# A minibinder against bacterial acetaldehyde dehydrogenase

## The starting design

The starting design is a 71-residue minibinder that rests its first and third helices on a largely helical surface of a bacterial acetaldehyde dehydrogenase. All structures and outcomes here come from structure prediction, and no binding has been measured.

Target: MGTELDLTLAATVPIVTAVARSGTVSYAEVVSSISSKSASPGTRAGIDEFIETAAAALQVDGGAQRAKAIMVLNSAEPPIMMRNTVYCLVDGGVDHQRIESDVLAMVERVRESVPGYRLKQRIQFETFSSQNPLHIPETGKFTGSRVSVLVEVTGAGATS

Starting binder: MSKAFKIFHAIYKIGEKFAGKKDYKEFEKEAKKAYNKIKGEDDEDDDDEDSGISRTVFYAALLSAALLYFN

The predicted pose of the binder on its target:
């Protein structure tokens, strides 16, 4: 569990900082998909610690106003590499091309130290306007952009 | 609070302190001091060799902070 948390932080916090250079990140969410075979079976407390620590890091160091982390254990055969999906809600008035450039530059920089770190898909953008806002139960209407970044990490299953 | 969180937070706070300054070597020196102190705070690692994961986290934090704060 500790190794997965370490890799998740290394893979995801820099992405949030790169997005935050262009605007206010009102919410960041990370979904970490980890092979059930490579993860040490933890107690629920170990999973809770992962969730709490990753969310805190995304806020405190990543710069998101609010953050959440979700862990998904997958049973894929053969085991697949750890995947992290980073979602950022960025308040309106931002340049998607600048965000894309900053995130790509950050991924390339972090790749120097994180084994197998790579972008798996083109960075995705979705715009929410005042005419078609995103409705968030906790905070109401959101206008701006959702940025979605999918990265893969060699992780605990380094040989796969 | 995990060791990785402490490392990331310490490195980013140091980077913020040096933001806008062209003194990358001093940033790196202070970052290494903080990393070594965090490694020594736990009774766990008395030998001189680091695990690959701790170094991975340190350099991820260092390199990302460098990009973030040294333009």
């Amino acid at each position: 569990m500790g190794t997965e948390l370490d890799l998740t932080l290394a893979a995801t916090v820099p992405i949030v900082t790169a997005v935050a250079r262009s605007g206010t990140v009102s919410y960041a969410e990370v979904v970490s998909s980890i092979s059930s075979k490579s993860a040490s079976p933890g107690t629920r407390a170990g999973i809770d610690e992962f969730i709490e620590t990753a969310a805190a890091a995304l806020q405190v160091d990543g710069g998101a106003q609010r953050a959440k982390a979700i862990m998904v254990l997958n049973s894929a055969e053969p085991p697949i590499m750890m995947r992290n999906t980073v979602y950022c809600l960025v308040d309106g008035g931002v340049d998607h091309q600048r965000i894309e450039s900053d995130v790509l530059a950050m991924v390339e920089r972090v790749r120097e130290s994180v084994p197998g770190y790579r972008l798996k898909q083109r960075i995705q953008f979705e715009t929410f306007s005042s005419q078609n806002p995103l409705h968030i139960p906790e905070t109401g209407k959101f206008t701006g952009s959702r940025v979605s970044v999918l990265v893969e990490v060699t992780g605990a299953g380094a040989t796969s | 609070m995990s060791k990785a969180f402490k490392i990331f937070h310490a490195i980013y706070k140091i980077g913020e302190k040096f933001a806008g300054k062209k003194d990358y070597k001093e940033f790196e020196k202070e970052a290494k001091k903080a990393y070594n102190k965090i490694k020594g705070e736990d009774d766990e690692d008395d030998d001189d060799e680091d695990s690959g994961i701790s170094r991975t986290v340190f350099y991820a934090a260092l390199l990302s902070a460098a990009l973030l704060y040294f333009n």

On binder helix 1, Phe5, Phe8 and Tyr12 cover target residues that include Ala57, Leu9 and Val13, while His9 hydrogen bonds to target Asp61. Helix 3 runs from Ile53, beside target Thr3 and Asp6, to Leu67 and Leu68, near target Met106 and Arg21. Each mutant is compared with the parent sequence, the best design up to that point.

## Helix 1 and the ends of helix 3

F8Q/Y12F/L67F gives a large predicted loss, with no reliable binding pose. In the parent, Phe8 covers target Leu9, Ala10, Val13 and Pro14, Tyr12 meets Val13, Thr17 and Asp61, and Leu67 meets Ala105 and Met106. Polar glutamine may suit the first, nonpolar patch poorly, although the mutations cannot be separated.

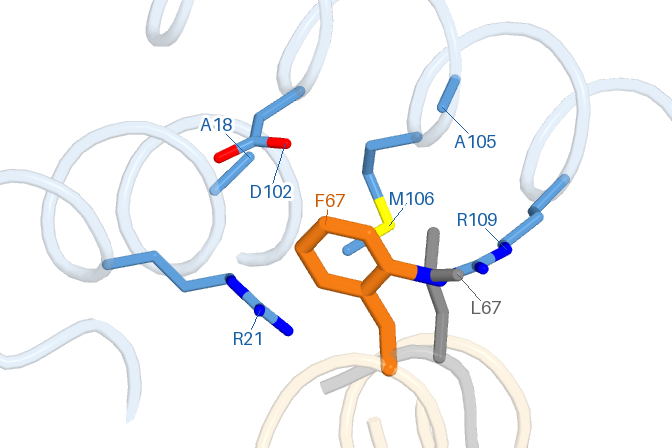
L67F is shown near target Ala105, Met106 and Arg109, with the old side chain gray, the new one orange and target residues blue. These views use one predicted model apiece and draw its polar contacts as dashes; only those that persist from model to model count as bonds in the text.

F8I/L67M produces a predicted gain and becomes the parent sequence. Ile8 keeps target Leu9 and reaches Asp61, giving up the rest of the phenylalanine's patch. Met67 retains target Ala105 and Met106 and adds Arg109. Both stay hydrophobic, and the longer methionine may fit better along the arginine's aliphatic stem.

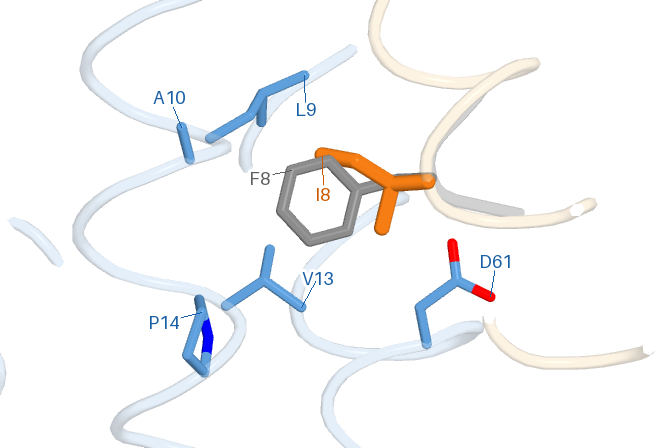
F8I is shown with target Leu9, Ala10, Val13, Pro14 and Asp61.

I53Y/L68Y/N71Q leads to a predicted loss. Tyr53 adds target Leu7 to Thr3 and Asp6, and the terminal Gln71 grazes target Arg21 and Arg109. Tyr68 stays on target Thr17 and Arg21 but lacks the leucine's Met106 contact and backbone hydrogen bond to Arg21, which may outweigh the additions.

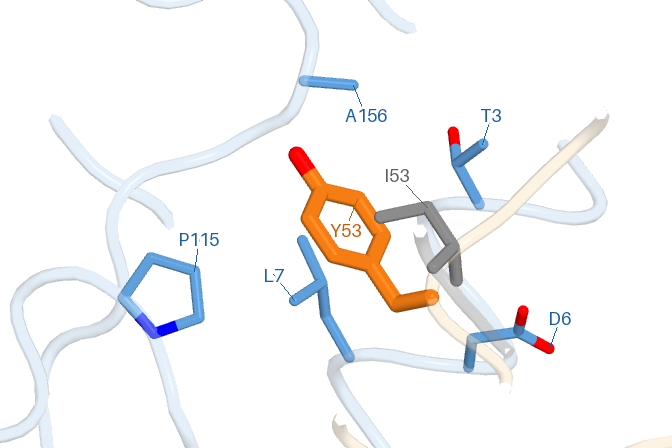
I53Y is shown near target Thr3, Asp6 and Leu7.

L63A/L68K leaves the prediction essentially unchanged, and the parent is kept. Ala63 still touches target Arg109, suggesting that leucine's bulk is unnecessary there. Lys68 keeps only target Thr17, and binder Ala60 loses its backbone hydrogen bond to target Ser113. The contacts do not explain why this costs so little.

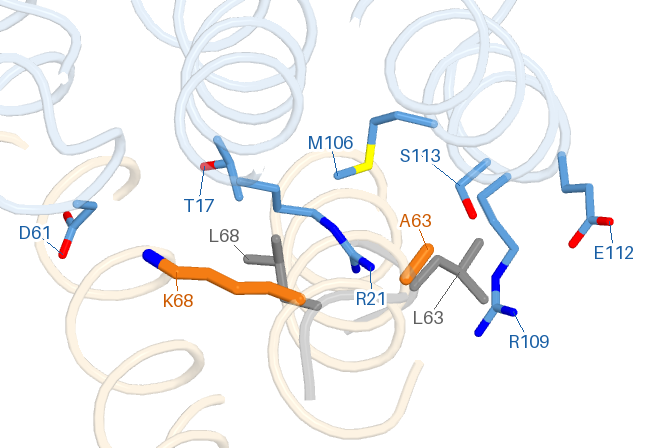
L68K and L63A are shown with target Thr17, Arg21, Met106 and Arg109.

For H9N/I53E/L63A, the predicted loss is large and the binder cannot be placed with confidence. The mutant replaces the histidine bonded to target Asp61 and swaps the isoleucine beside target Asp6 for a glutamate, which could repel it. These seem likelier causes than Ala63, tolerated in the previous mutant.

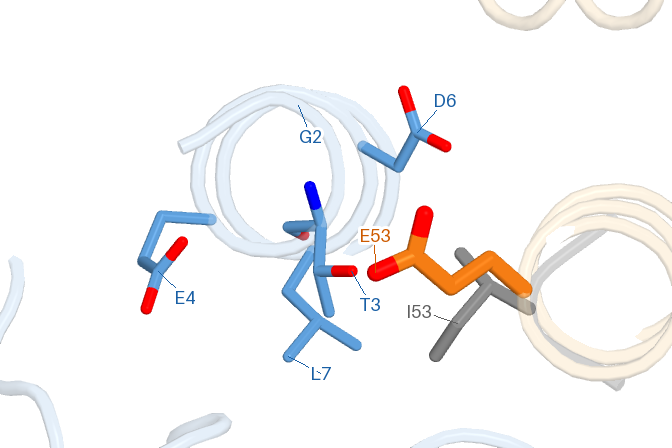
I53E is overlaid on the parent's pose near target Thr3, Asp6 and Leu7.

Y12F/I53A also brings a large predicted loss, without a dependable pose. It removes the hydroxyl from the ring beside target Val13, Thr17 and Asp61, and most of the side chain covering target Thr3 and Asp6. Alanine may be too small to anchor the start of helix 3, but its effect is not isolated.

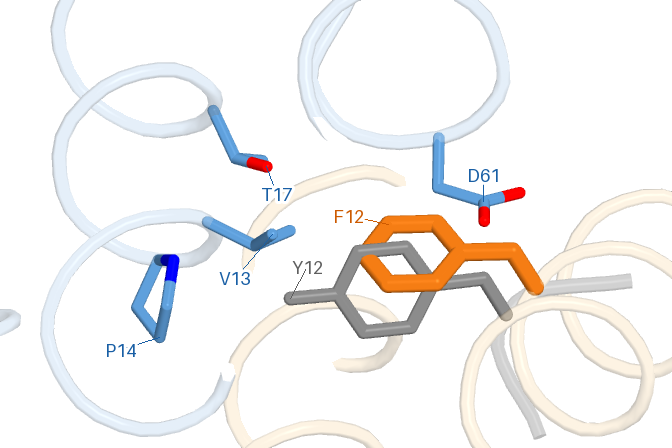
Y12F is shown with target Val13, Pro14, Thr17 and Asp61.

## Helix 3 and its neighbors

I8Y/T56L/A60W results in a large predicted loss, and no convincing complex forms. In the parent, Ile8 meets target Leu9 and Asp61, Thr56 meets Val114, and Ala60 lies against Ala10. All three side chains grow, and tryptophan in an alanine's space seems especially likely to push the helix away.

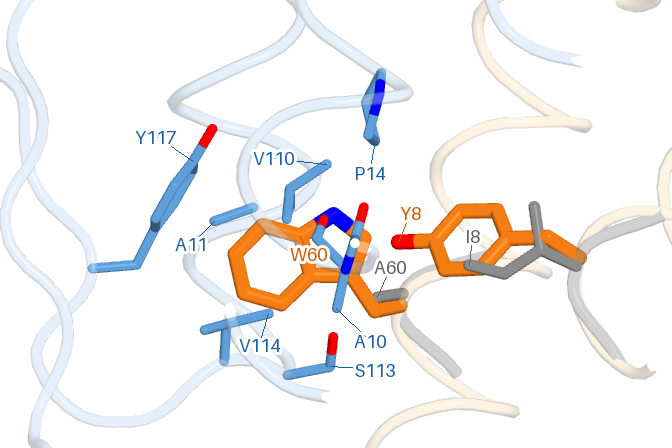
A60W and I8Y are overlaid on the parent's pose near target Leu9, Ala10, Pro14 and Ser113.

With T56I/L63A/M67F there is a predicted gain, and all three mutations are carried forward. Ile56 extends the threonine's contact with target Val114 to Pro115, and Ala63 stays on Arg109. Phe67 adds target Arg21 to Ala105, Met106 and Arg109, a setting that suits an aromatic ring. The added nonpolar packing plausibly offsets two drawbacks: binder Asp50 now approaches the like-charged target Asp6, and Ala60 loses its backbone bond to target Ser113.

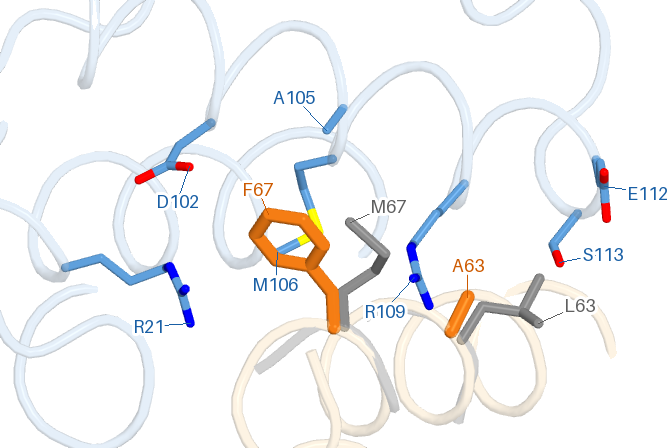
M67F and L63A are shown with target Arg21, Ala105, Met106 and Arg109.

I56F/A60F/L68Q causes a large predicted loss and yields no trustworthy pose. Rings replace the residues facing target Val114, Pro115 and Ala10, while a polar amide replaces the leucine on target Thr17, Arg21 and Met106. As with tryptophan, crowding at binder position 60 is a reasonable suspect.

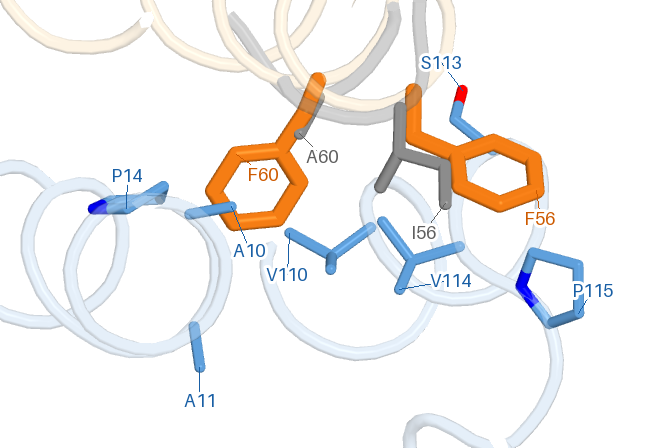
A60F and I56F are shown near target Ala10, Val114 and Pro115.

The predicted loss from F5L/S64M is large. Binder Leu5 abandons the phenylalanine's patch on target Ala56, Ala57 and Val60 for Leu9. Met64 adds target Val13 and Thr17 to the serine's Pro14 and Met106, while binder Tyr12 loses those same added partners and Ile8 loses Leu9. Despite new contacts elsewhere, including a hydrogen bond from Tyr12 to the target Asp61 backbone, helix 1 appears to be displaced.

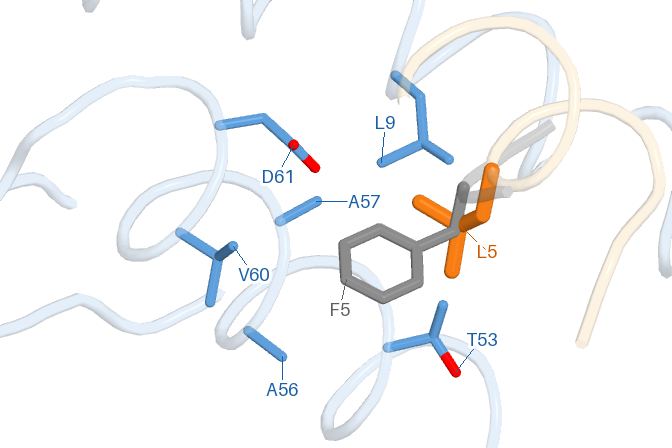
F5L is shown with target Leu9, Ala56, Ala57 and Val60.

A60S/F67K shows a large predicted loss, with its placement unresolved. Serine brings a hydroxyl to the nonpolar contact with target Ala10. Lysine replaces the ring between target Arg21 and Arg109, where a further positive charge is probably unwelcome.

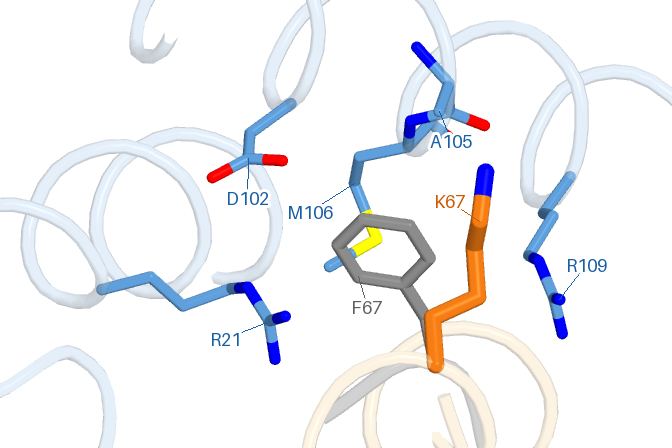
F67K is overlaid on the parent's pose among target Arg21, Met106 and Arg109.

## The rim and the binder loop

F5Y/E49N/A66E incurs a large predicted loss. Tyr5 touches target Thr53 and Ala57 but loses Ala56 and Val60, perhaps because its hydroxyl fits that nonpolar patch poorly. In the loop, Asn49 gives up the glutamate's faint target contacts, and on helix 3, Leu68 leaves target Met106. A new salt bridge from Glu66 to target Arg109 does not compensate.

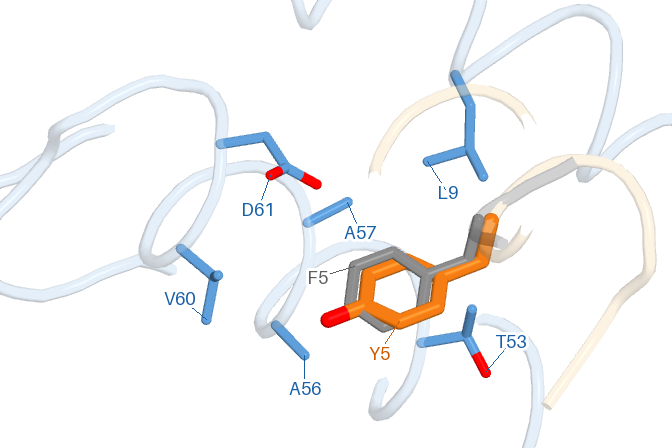
F5Y is shown with target Thr53, Ala56, Ala57 and Val60.

H9D/I56S/S64V gives a large predicted loss and no settled pose. Asp9 would put a negative charge where histidine bonds to target Asp61, making repulsion plausible. Ser56 also shortens the side chain on target Val114 and Pro115, and Val64 removes the hydroxyl beside Pro14 and Met106.

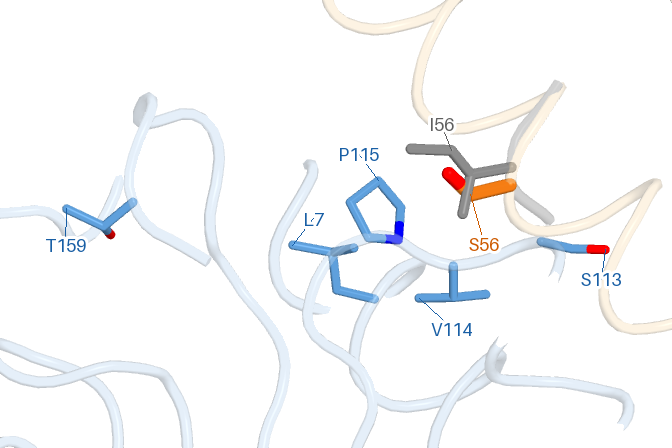
I56S is shown near target Leu7, Val114 and Pro115.

D50Q/I53T/V57R comes out as a large predicted loss, again without a credible pose. Gln50 removes a like charge near target Asp6, and Arg57 could in principle pair with that aspartate. However, the mutant sacrifices the binder's Ile53 and Val57, whose compact hydrophobic packing around target Thr3, Asp6 and Leu7 may matter more than charge matching.

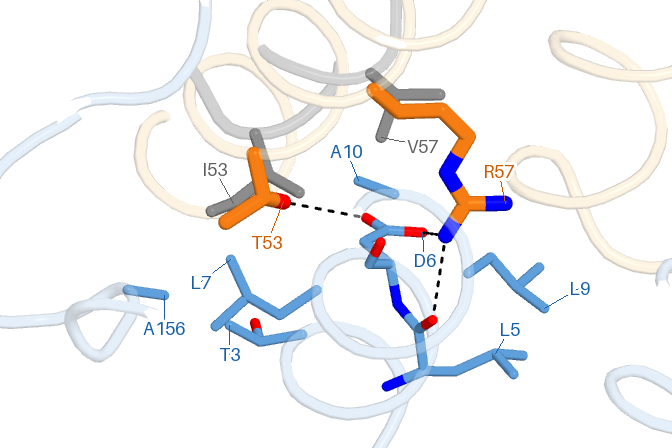
I53T and V57R are shown with target Thr3, Asp6 and Leu7.

## The central contacts and their flanks

Y12F/Y59N/S64T yields a predicted gain and becomes the parent sequence. Phe12 retains target Val13, Thr17 and Asp61, so the hydroxyl appears dispensable, and earlier losses involving Y12F may reflect its companion mutations. Tyr59 had bonded to target Ser113 through its own backbone, whereas Asn59 packs against that serine and bonds to the serine's backbone. Thr64, one methyl group larger than serine, adds target Thr17 to Pro14 and Met106.

Elsewhere, binder Ala63 gains target Val110, Ile56 moves from target Val114 and Pro115 to Leu7, and Asp50 no longer crowds target Asp6. Helix 3 seems better seated, though no single mutation can be credited.

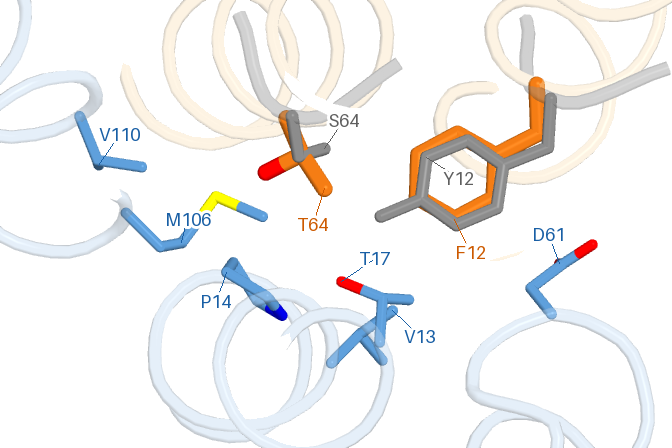
Y12F and S64T are shown with target Val13, Pro14, Thr17, Asp61 and Met106.

K39L/L68K registers a predicted loss. Position 39, on helix 2, makes no lasting target contact with either residue. Lys68 again keeps target Thr17 while losing Arg21 and Met106, and binder Phe12 leaves target Thr17, among other shifts. Since Lys68 was tolerated alongside L63A, any cost probably depends on context, and Leu39 could also affect the binder's fold.

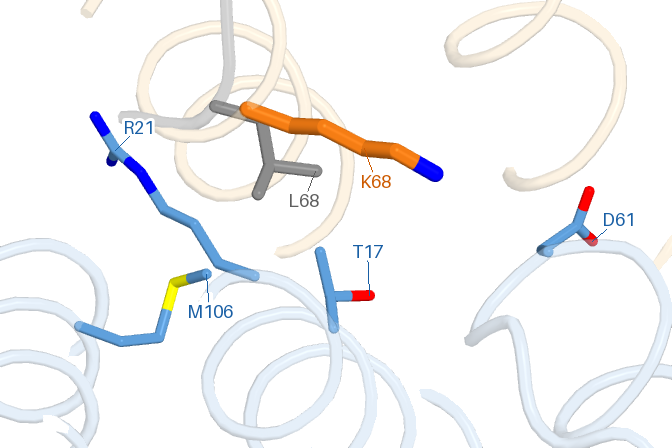
L68K is shown with target Thr17, Arg21 and Met106.

F5Q/N59V amounts to a predicted loss. Gln5 retains only target Ala57 from the ring's patch of Thr53, Ala56, Ala57 and Val60. Val59 still touches target Ser113 but lacks the hydrogen bond. Both changes plausibly contribute, and binder Ile56 regaining target Val114 does not offset them.

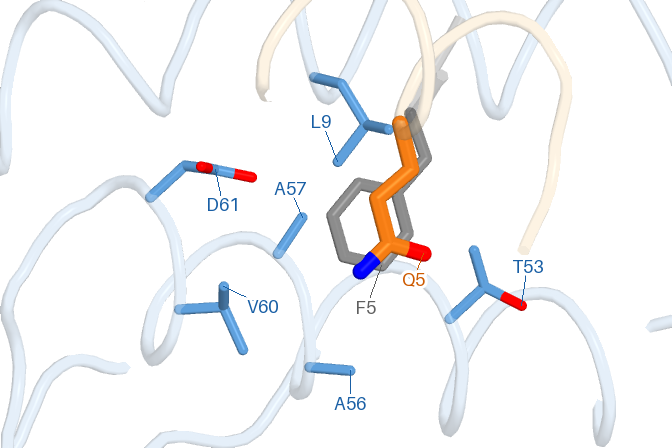
F5Q is shown with target Thr53, Ala56, Ala57 and Val60.

## What the target favors

The best design carries F8I/Y12F/T56I/Y59N/L63A/S64T/L67F. It represents a large predicted gain over the start and has a confidently modelled interface.

Final binder: MSKAFKIIHAIFKIGEKFAGKKDYKEFEKEAKKAYNKIKGEDDEDDDDEDSGISRIVFNAALATAAFLYFN

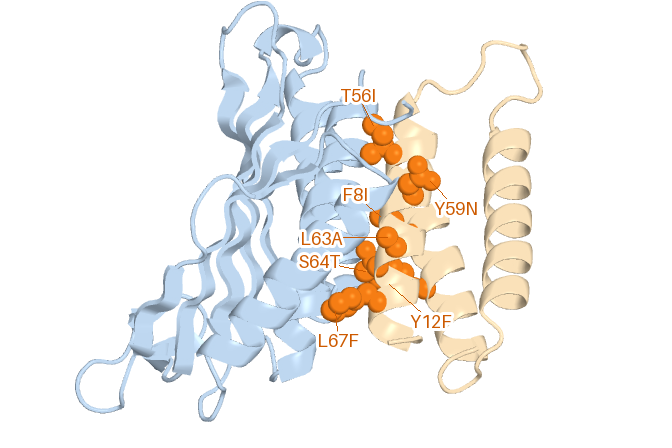
The final complex is shown with the target pale blue, the binder pale orange and side chains that differ from the start as orange spheres.

These preferences are inferred from mutations made in combination. On helix 1, the predictions favor Phe5 over the target's Ala56, Ala57 and Val60, hydrophobic Ile8 against Leu9, His9 bonded to Asp61, and an aromatic ring at position 12 over Val13 and Thr17.

On helix 3, they favor branched hydrophobic residues at positions 53, 56 and 57 around target Asp6 and Leu7, with Asn59 bonded to the target Ser113 backbone. Small residues suit the middle: Ala60 on target Ala10, Ala63 on Arg109 and Val110, and Thr64 on Pro14, Thr17 and Met106. The far end takes larger nonpolar groups, Phe67 and Leu68, around target Arg21 and Met106.

The predictions argue against replacing binder Phe5, His9, Ile53 or Ala60, since every mutant that does so is a predicted loss. They also discourage negative charges beside target Asp6 or Asp61, lysine at binder position 67 between the target's arginines, and trading hydrophobic packing for a possible salt bridge.